Client: A phenylalanine on a target helix stands out at this site, near a strand rich in isoleucine. The target is an AbrB/MazE/SpoVT family DNA-binding domain-containing protein from Bacillaceae.

Its sequence is: MSNNVIIKDILKINLNGQLYIPKAIRNFLPFKEGEMVSVYQKGSDIIIEKSLKENIYNNCVFHFGGITIPAEIRKLQKIDHKSLLAMELSIGGEKLILRK

The starting minibinder, 93 residues long, is: GIIIYVNVEEPRALAREDRERAGASPARLSSRIARQARRALGELGASPETERLMLEILGLLVAAGGVIEEVEAVRDPDGRPWLRLPARTAPPQ

A model of the two together, with the target as the first chain:
Amino acid sequence: MSNNVIIKDILKINLNGQLYIPKAIRNFLPFKEGEMVSVYQKGSDIIIEKSLKENIYNNCVFHFGGITIPAEIRKLQKIDHKSLLAMELSIGGEKLILRK
Amino acid sequence: GIIIYVNVEEPRALAREDRERAGASPARLSSRIARQARRALGELGASPETERLMLEILGLLVAAGGVIEEVEAVRDPDGRPWLRLPARTAPPQ
């Protein structure tokens, strides 16, 4: 099972809705600098994963260790720069999960 | 800081994947961390082969830029064994 290593952290977004991933864990991400990532909601979770071919509705670019969370998602999940976001990443998995 | 959880039950597949990602060279663990890991793995009943593979996996995590501060034995609610690794990002610059 690819869920044998799980990284957890507490992250915040800035005033512009940008989430920065700590440098030490960037090599574990399922996506690389400059790749398109898909950012969407699943219940109370915000899912960030490498963009799949056809269903890339809310694409963002992973750039300098950061991803912008779309404003509509921030509004619906009621998050801002003061919110603490629990991050979960399964190494070998396909997605990064954020939860308020 | 970050917390890394590593499952102890299926170490062989994980070590192979991490070696490919990290360029195949585990970093050396400090004597303190290696002792803590062996103690935690003994507490969890790990076999000698599992211990060897788990130490390799920890070395690969350090090679990828993790700074492991401690190693603890834990069990999840289903009773499955994990290592809990409080860790930090590498120092700036």

Consultant: That is target Phe28. The structures here are computed, and every binding outcome is deduced from them without measurement.

Client: Take Gly1His + Ala64Ser in the binder. Gly1 grazes target Asp9, while Ala64 rests on target Phe28 and hydrogen-bonds through its backbone to Asn27.

Consultant: Predicted binding is greatly reduced, with no reliable pose. A hydroxyl may suit the aromatic surface poorly, but either mutation could be responsible.

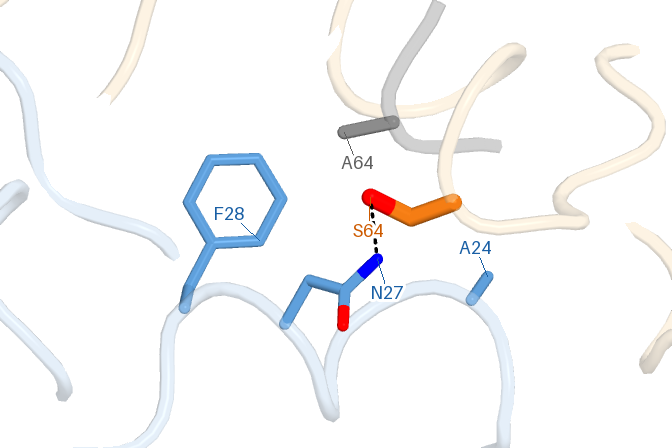
Ala64Ser near target Ala24, Asn27 and Phe28, with the old side chain gray, the new orange and the target blue. These views use one predicted model apiece and draw its polar contacts as dashes; the text follows the consensus of the predictions, so the two can differ.

Client: What about Val6Ser? Val6, on the binder's first strand, lies against target Val5.

Consultant: It is predicted to impair binding severely. No convincing complex forms, suggesting that the paired strands need nonpolar packing here.

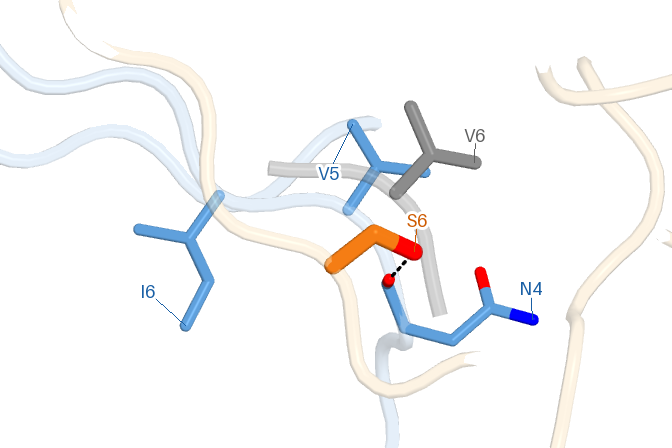
Val6Ser beside target Asn4, Val5 and Ile6.

Client: And Ile2Asn + Tyr5Val? Ile2 touches target Ile7, Asp9 and Ile25. Tyr5 pairs backbones with target Ile6 and leans on Lys8.

Consultant: This is expected to be a much weaker binder, and its placement is uncertain. Asparagine probably fits badly among isoleucines, though losing the tyrosine may also matter.

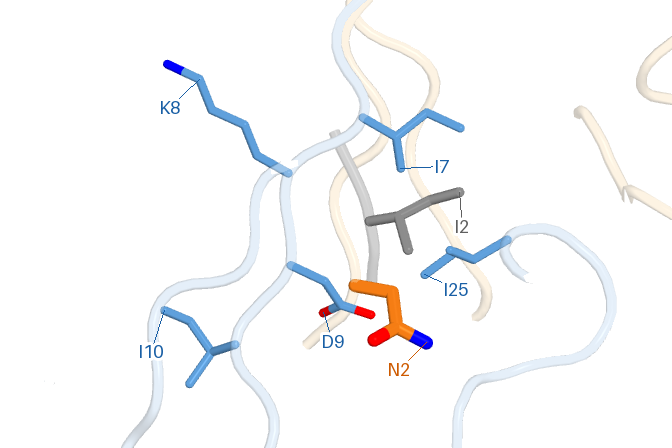
Ile2Asn with target Ile7, Asp9 and Ile25.

Client: How does Leu14Ile + Ala22Leu fare, in the first helix? Leu14 contacts target Asn4 and Val5, and Ala22 has no stable partner.

Consultant: Predicted binding is improved, making this the running best. Ile14 only brushes target Asn3, while Leu22 reaches target Phe28. Covering that ring could help, but the pair does not reveal which mutation counts.

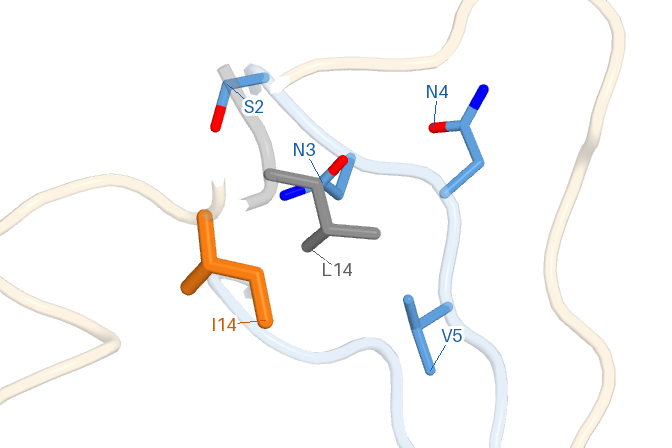
Leu14Ile near target Asn3, Asn4 and Val5.

Client: What of Thr89Asp, on the fourth strand? Thr89 sits against target Pro22 and Ala24.

Consultant: It is expected to enhance affinity and is carried forward. Asp89 contacts target Pro22 and Lys23 and hydrogen-bonds to the backbone of Lys23 and Ala24. Its carboxylate probably caps the start of the target helix, where free amide groups welcome negative charge. Binder Ile2 also gains contact with target Pro22, and binder Ile14 with target Asn4.

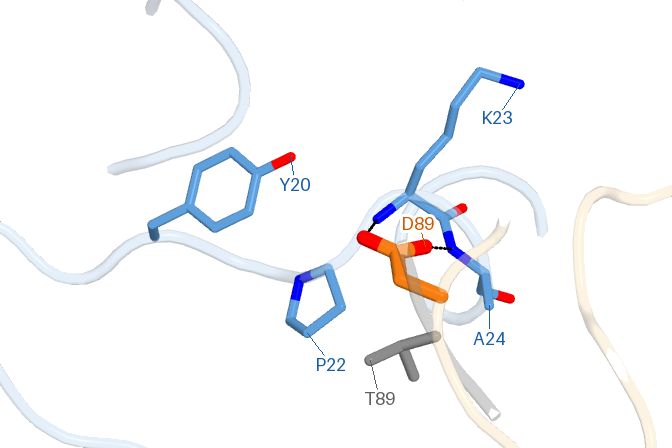
Thr89Asp beside target Pro22, Lys23 and Ala24.

Client: And Ile4Leu? In the first strand, Ile4 presses against target Ile7.

Consultant: Predicted binding falls sharply, and no dependable pose remains. Leucine is similar in size and greasiness, so isoleucine's shape or its preference for strands probably matters.

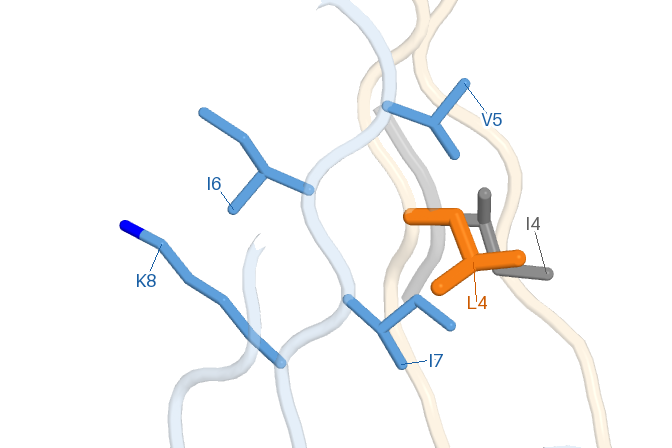
Ile4Leu overlaid on the earlier pose, with target Val5, Ile6, Ile7 and Lys8.

Client: Consider Tyr5Leu + Asp89Leu. Tyr5 meets target Ile6 and Lys8, and Asp89 bonds to the start of the target helix.

Consultant: This variant is expected to reduce affinity. Leu5 keeps the strand contacts, but the pose shifts and Leu89 lies on target Ala24 and Phe28. Binder Ile2 loses its bond to target Asp9 and its packing with Pro22 and Ile25. Leucine cannot cap a helix, which may explain part of the loss.

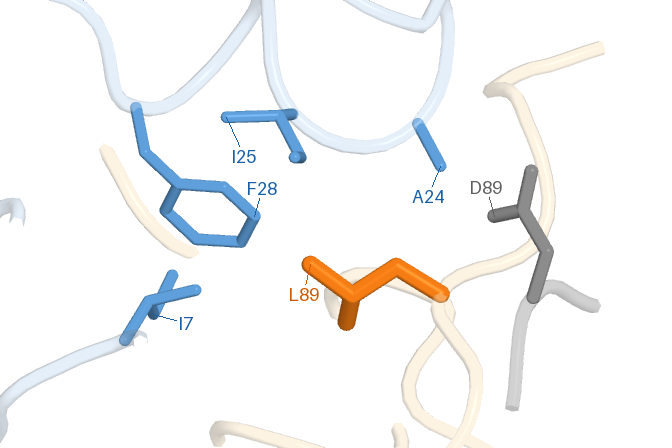
Asp89Leu with target Ile7, Ala24, Ile25 and Phe28, the old binder overlaid on the new pose.

Client: What about Ile4Val + Asp89Asn, changing the residues that meet target Ile7 and the helix start?

Consultant: A much weaker binder is expected. Val4 still touches target Ile7, but Asn89 has no lasting contact. Losing the charge may undo the cap, although the smaller valine could contribute.

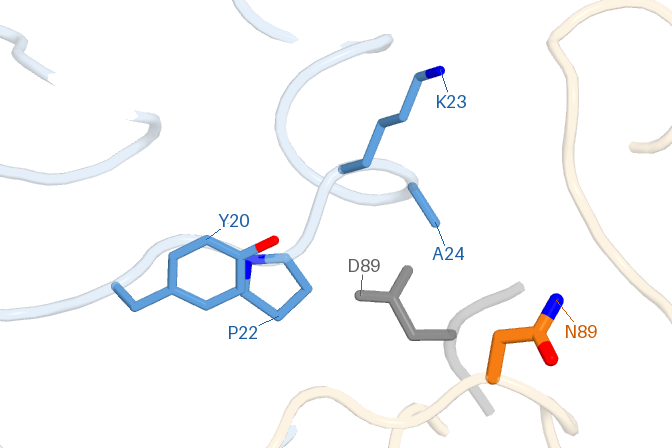
Asp89Asn near target Pro22, Lys23 and Ala24.

Client: And Arg88Met, where the fourth strand just grazes target Ala24?

Consultant: Predicted binding is essentially unchanged, so Arg88 stays. Methionine is equally peripheral, which may explain the tolerance, though some contacts lapse, including binder Asp89's bond to target Lys23.

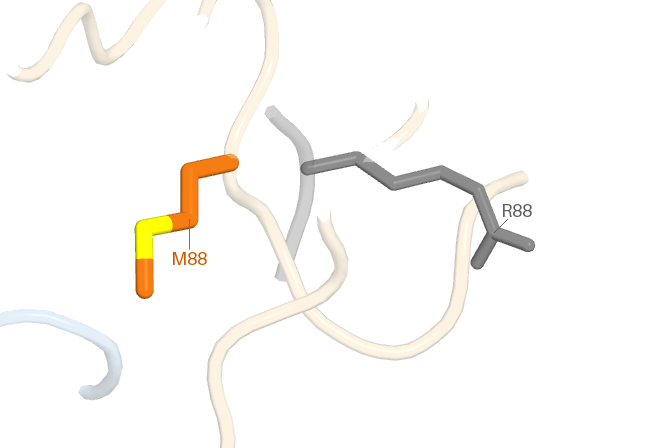
Arg88Met, with the old binder overlaid on the new pose.

Client: How about Arg80Leu on that strand? Arg80 only brushes target Met1.

Consultant: It is predicted to impair binding greatly. Leu80 finds no steady partner, and binder Ile2 loses its bond to target Asp9 and its contact with Pro22. The local contacts do not explain so large an effect.

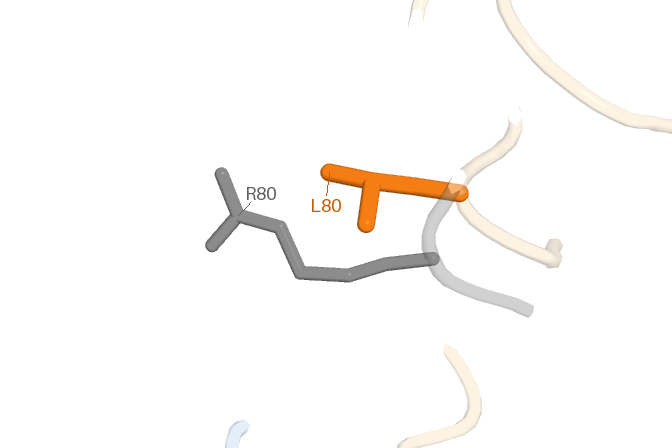
Arg80Leu, with the old binder superimposed on the new pose.

Client: What happens with Ile3Thr + Trp82Tyr? Ile3 pairs backbones with target Lys8, and Trp82, on the fourth strand, covers target Ile6.

Consultant: Predicted binding is much reduced. Thr3 keeps the backbone bond, but Tyr82 fails to hold target Ile6. The smaller ring may cover too little, though its effect is not isolated.

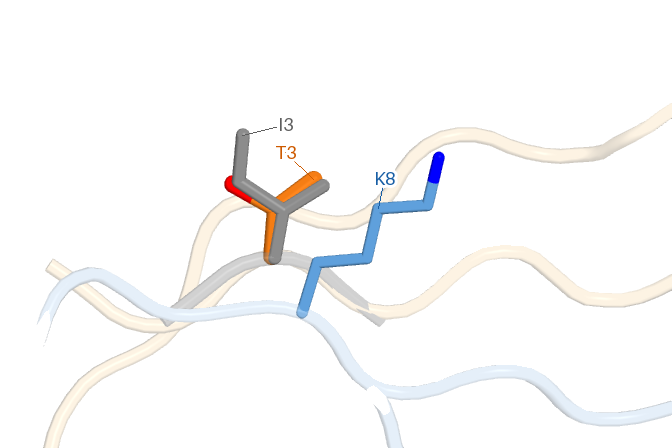
Ile3Thr beside target Lys8.

Client: And Leu22Ala, reverting the residue that touches target Phe28?

Consultant: Predicted binding is about the same, and the running best keeps Leu22. Alanine gives up the contact at little apparent cost, hinting that Leu14Ile mattered more in the earlier pair.

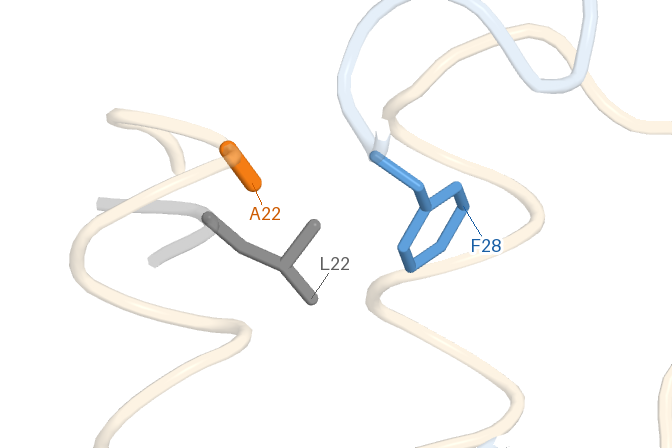
Leu22Ala near target Phe28.

Client: What about Gly66Phe, on the second strand? Gly66 scarcely reaches target Ala24.

Consultant: It is predicted to improve binding greatly and joins the running best. Phe66 nestles against target Ile7, Ala24, Ile25 and Phe28. The ring probably fills a hydrophobic hollow between strand and helix, outweighing binder Ile2's lost contact with target Pro22.

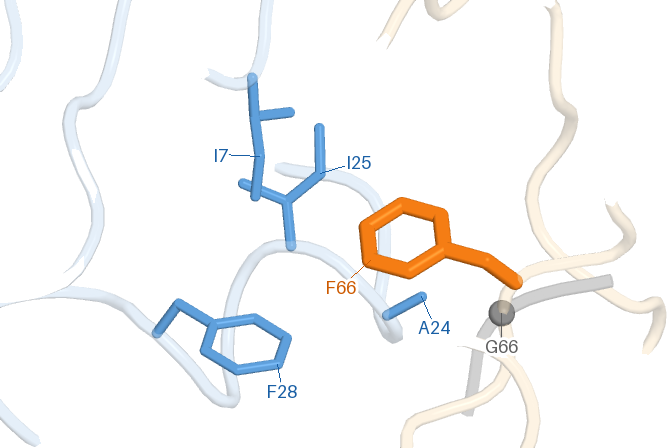
Gly66Phe with target Ile7, Ala24, Ile25 and Phe28.

Client: How does Ile4Ser + Ala64Gly compare? Ile4 meets target Ile7, and Ala64, in the third helix, meets target Asn27 and Phe28.

Consultant: It is expected to reduce affinity sharply. Ser4 merely skims the target strand, while Gly64 keeps its bond to target Asn27 but leaves Phe28. Binder Phe66 also loses target Ile25. Both mutations remove nonpolar packing, the likely cause.

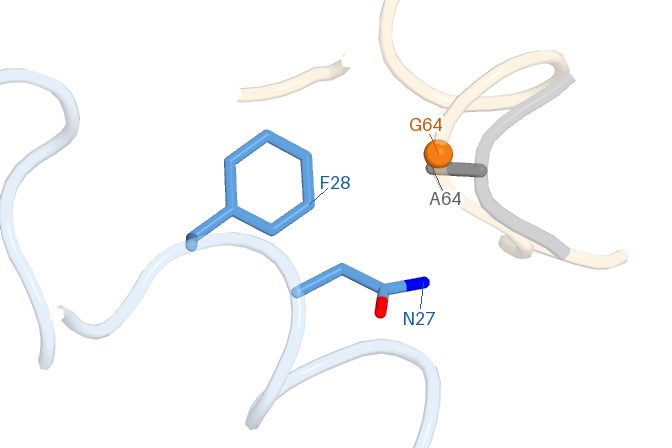
Ala64Gly beside target Asn27 and Phe28.

Client: And Ile57Glu + Ala64Ile, both in that helix? Ile57 lightly touches target Val5, and Ala64 sits by target Asn27 and Phe28.

Consultant: Predicted binding is far weaker. Ile64 keeps those contacts and adds target Ala24, Glu57 grazes target Asn4 and Val5, and binder Leu22 loses a contact with target Asn27. Charge beside a valine, or crowding at position 64, could be responsible.

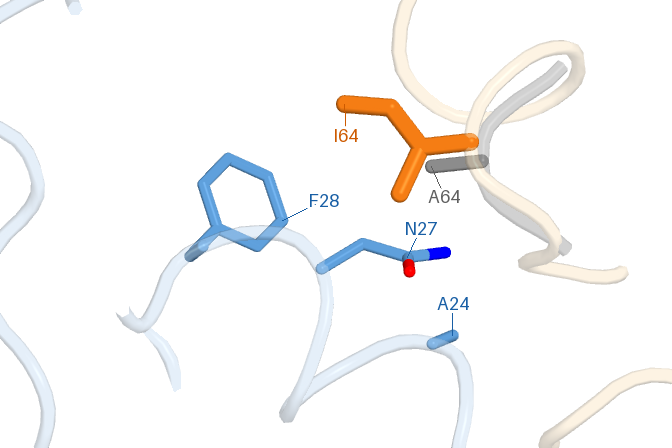
Ala64Ile with target Ala24, Asn27 and Phe28.

Client: What of Pro11Asn + Phe66Leu? Pro11, in the first helix, brushes target Asn4, and Phe66 contacts target Ile7, Ala24, Ile25 and Phe28.

Consultant: This is expected to be a weaker binder. Asn11 makes no persistent contact, and Leu66 retains only target Ala24. Binder Asp89 also slips off target Pro22. Leucine probably underfills the hollow, though replacing the proline may contribute.

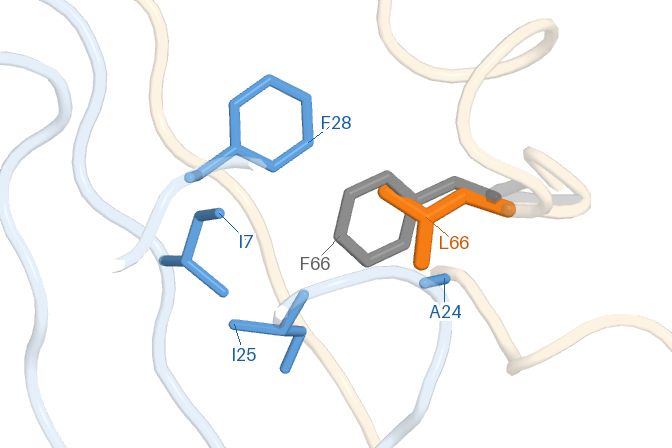
Phe66Leu near target Ile7, Ala24, Ile25 and Phe28.

Client: Which design comes out best overall?

Consultant: The one carrying Leu14Ile + Ala22Leu + Gly66Phe + Thr89Asp. It has a confidently modelled interface and is predicted to bind far better than the start.

Its sequence is: GIIIYVNVEEPRAIAREDRERLGASPARLSSRIARQARRALGELGASPETERLMLEILGLLVAAGFVIEEVEAVRDPDGRPWLRLPARDAPPQ

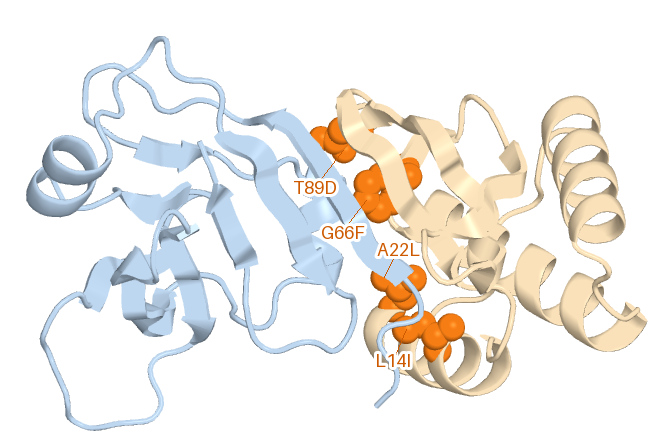
The final complex, with the target pale blue, the binder pale orange and side chains that differ from the start as orange spheres.

Client: So what does this target want from a binder?

Consultant: The predictions favor a strand whose positions 3, 5 and 7 pair backbones with target Lys8, Ile6 and Asn4, with branched hydrophobic side chains at binder Ile2, Ile4 and Val6. They also favor an aromatic ring at binder position 66, between target Ile7 and Phe28, and aspartate at binder position 89 against the start of the target helix. Binder Ala64 and Trp82 look worth keeping, though only paired mutations support that, and so does Arg80, for unclear reasons. Binder positions 22 and 88 appear more tolerant.

They argue against polar residues on the strand's hydrophobic face, against shrinking the ring or removing the capping charge, and against even the modest change from isoleucine to leucine at binder position 4.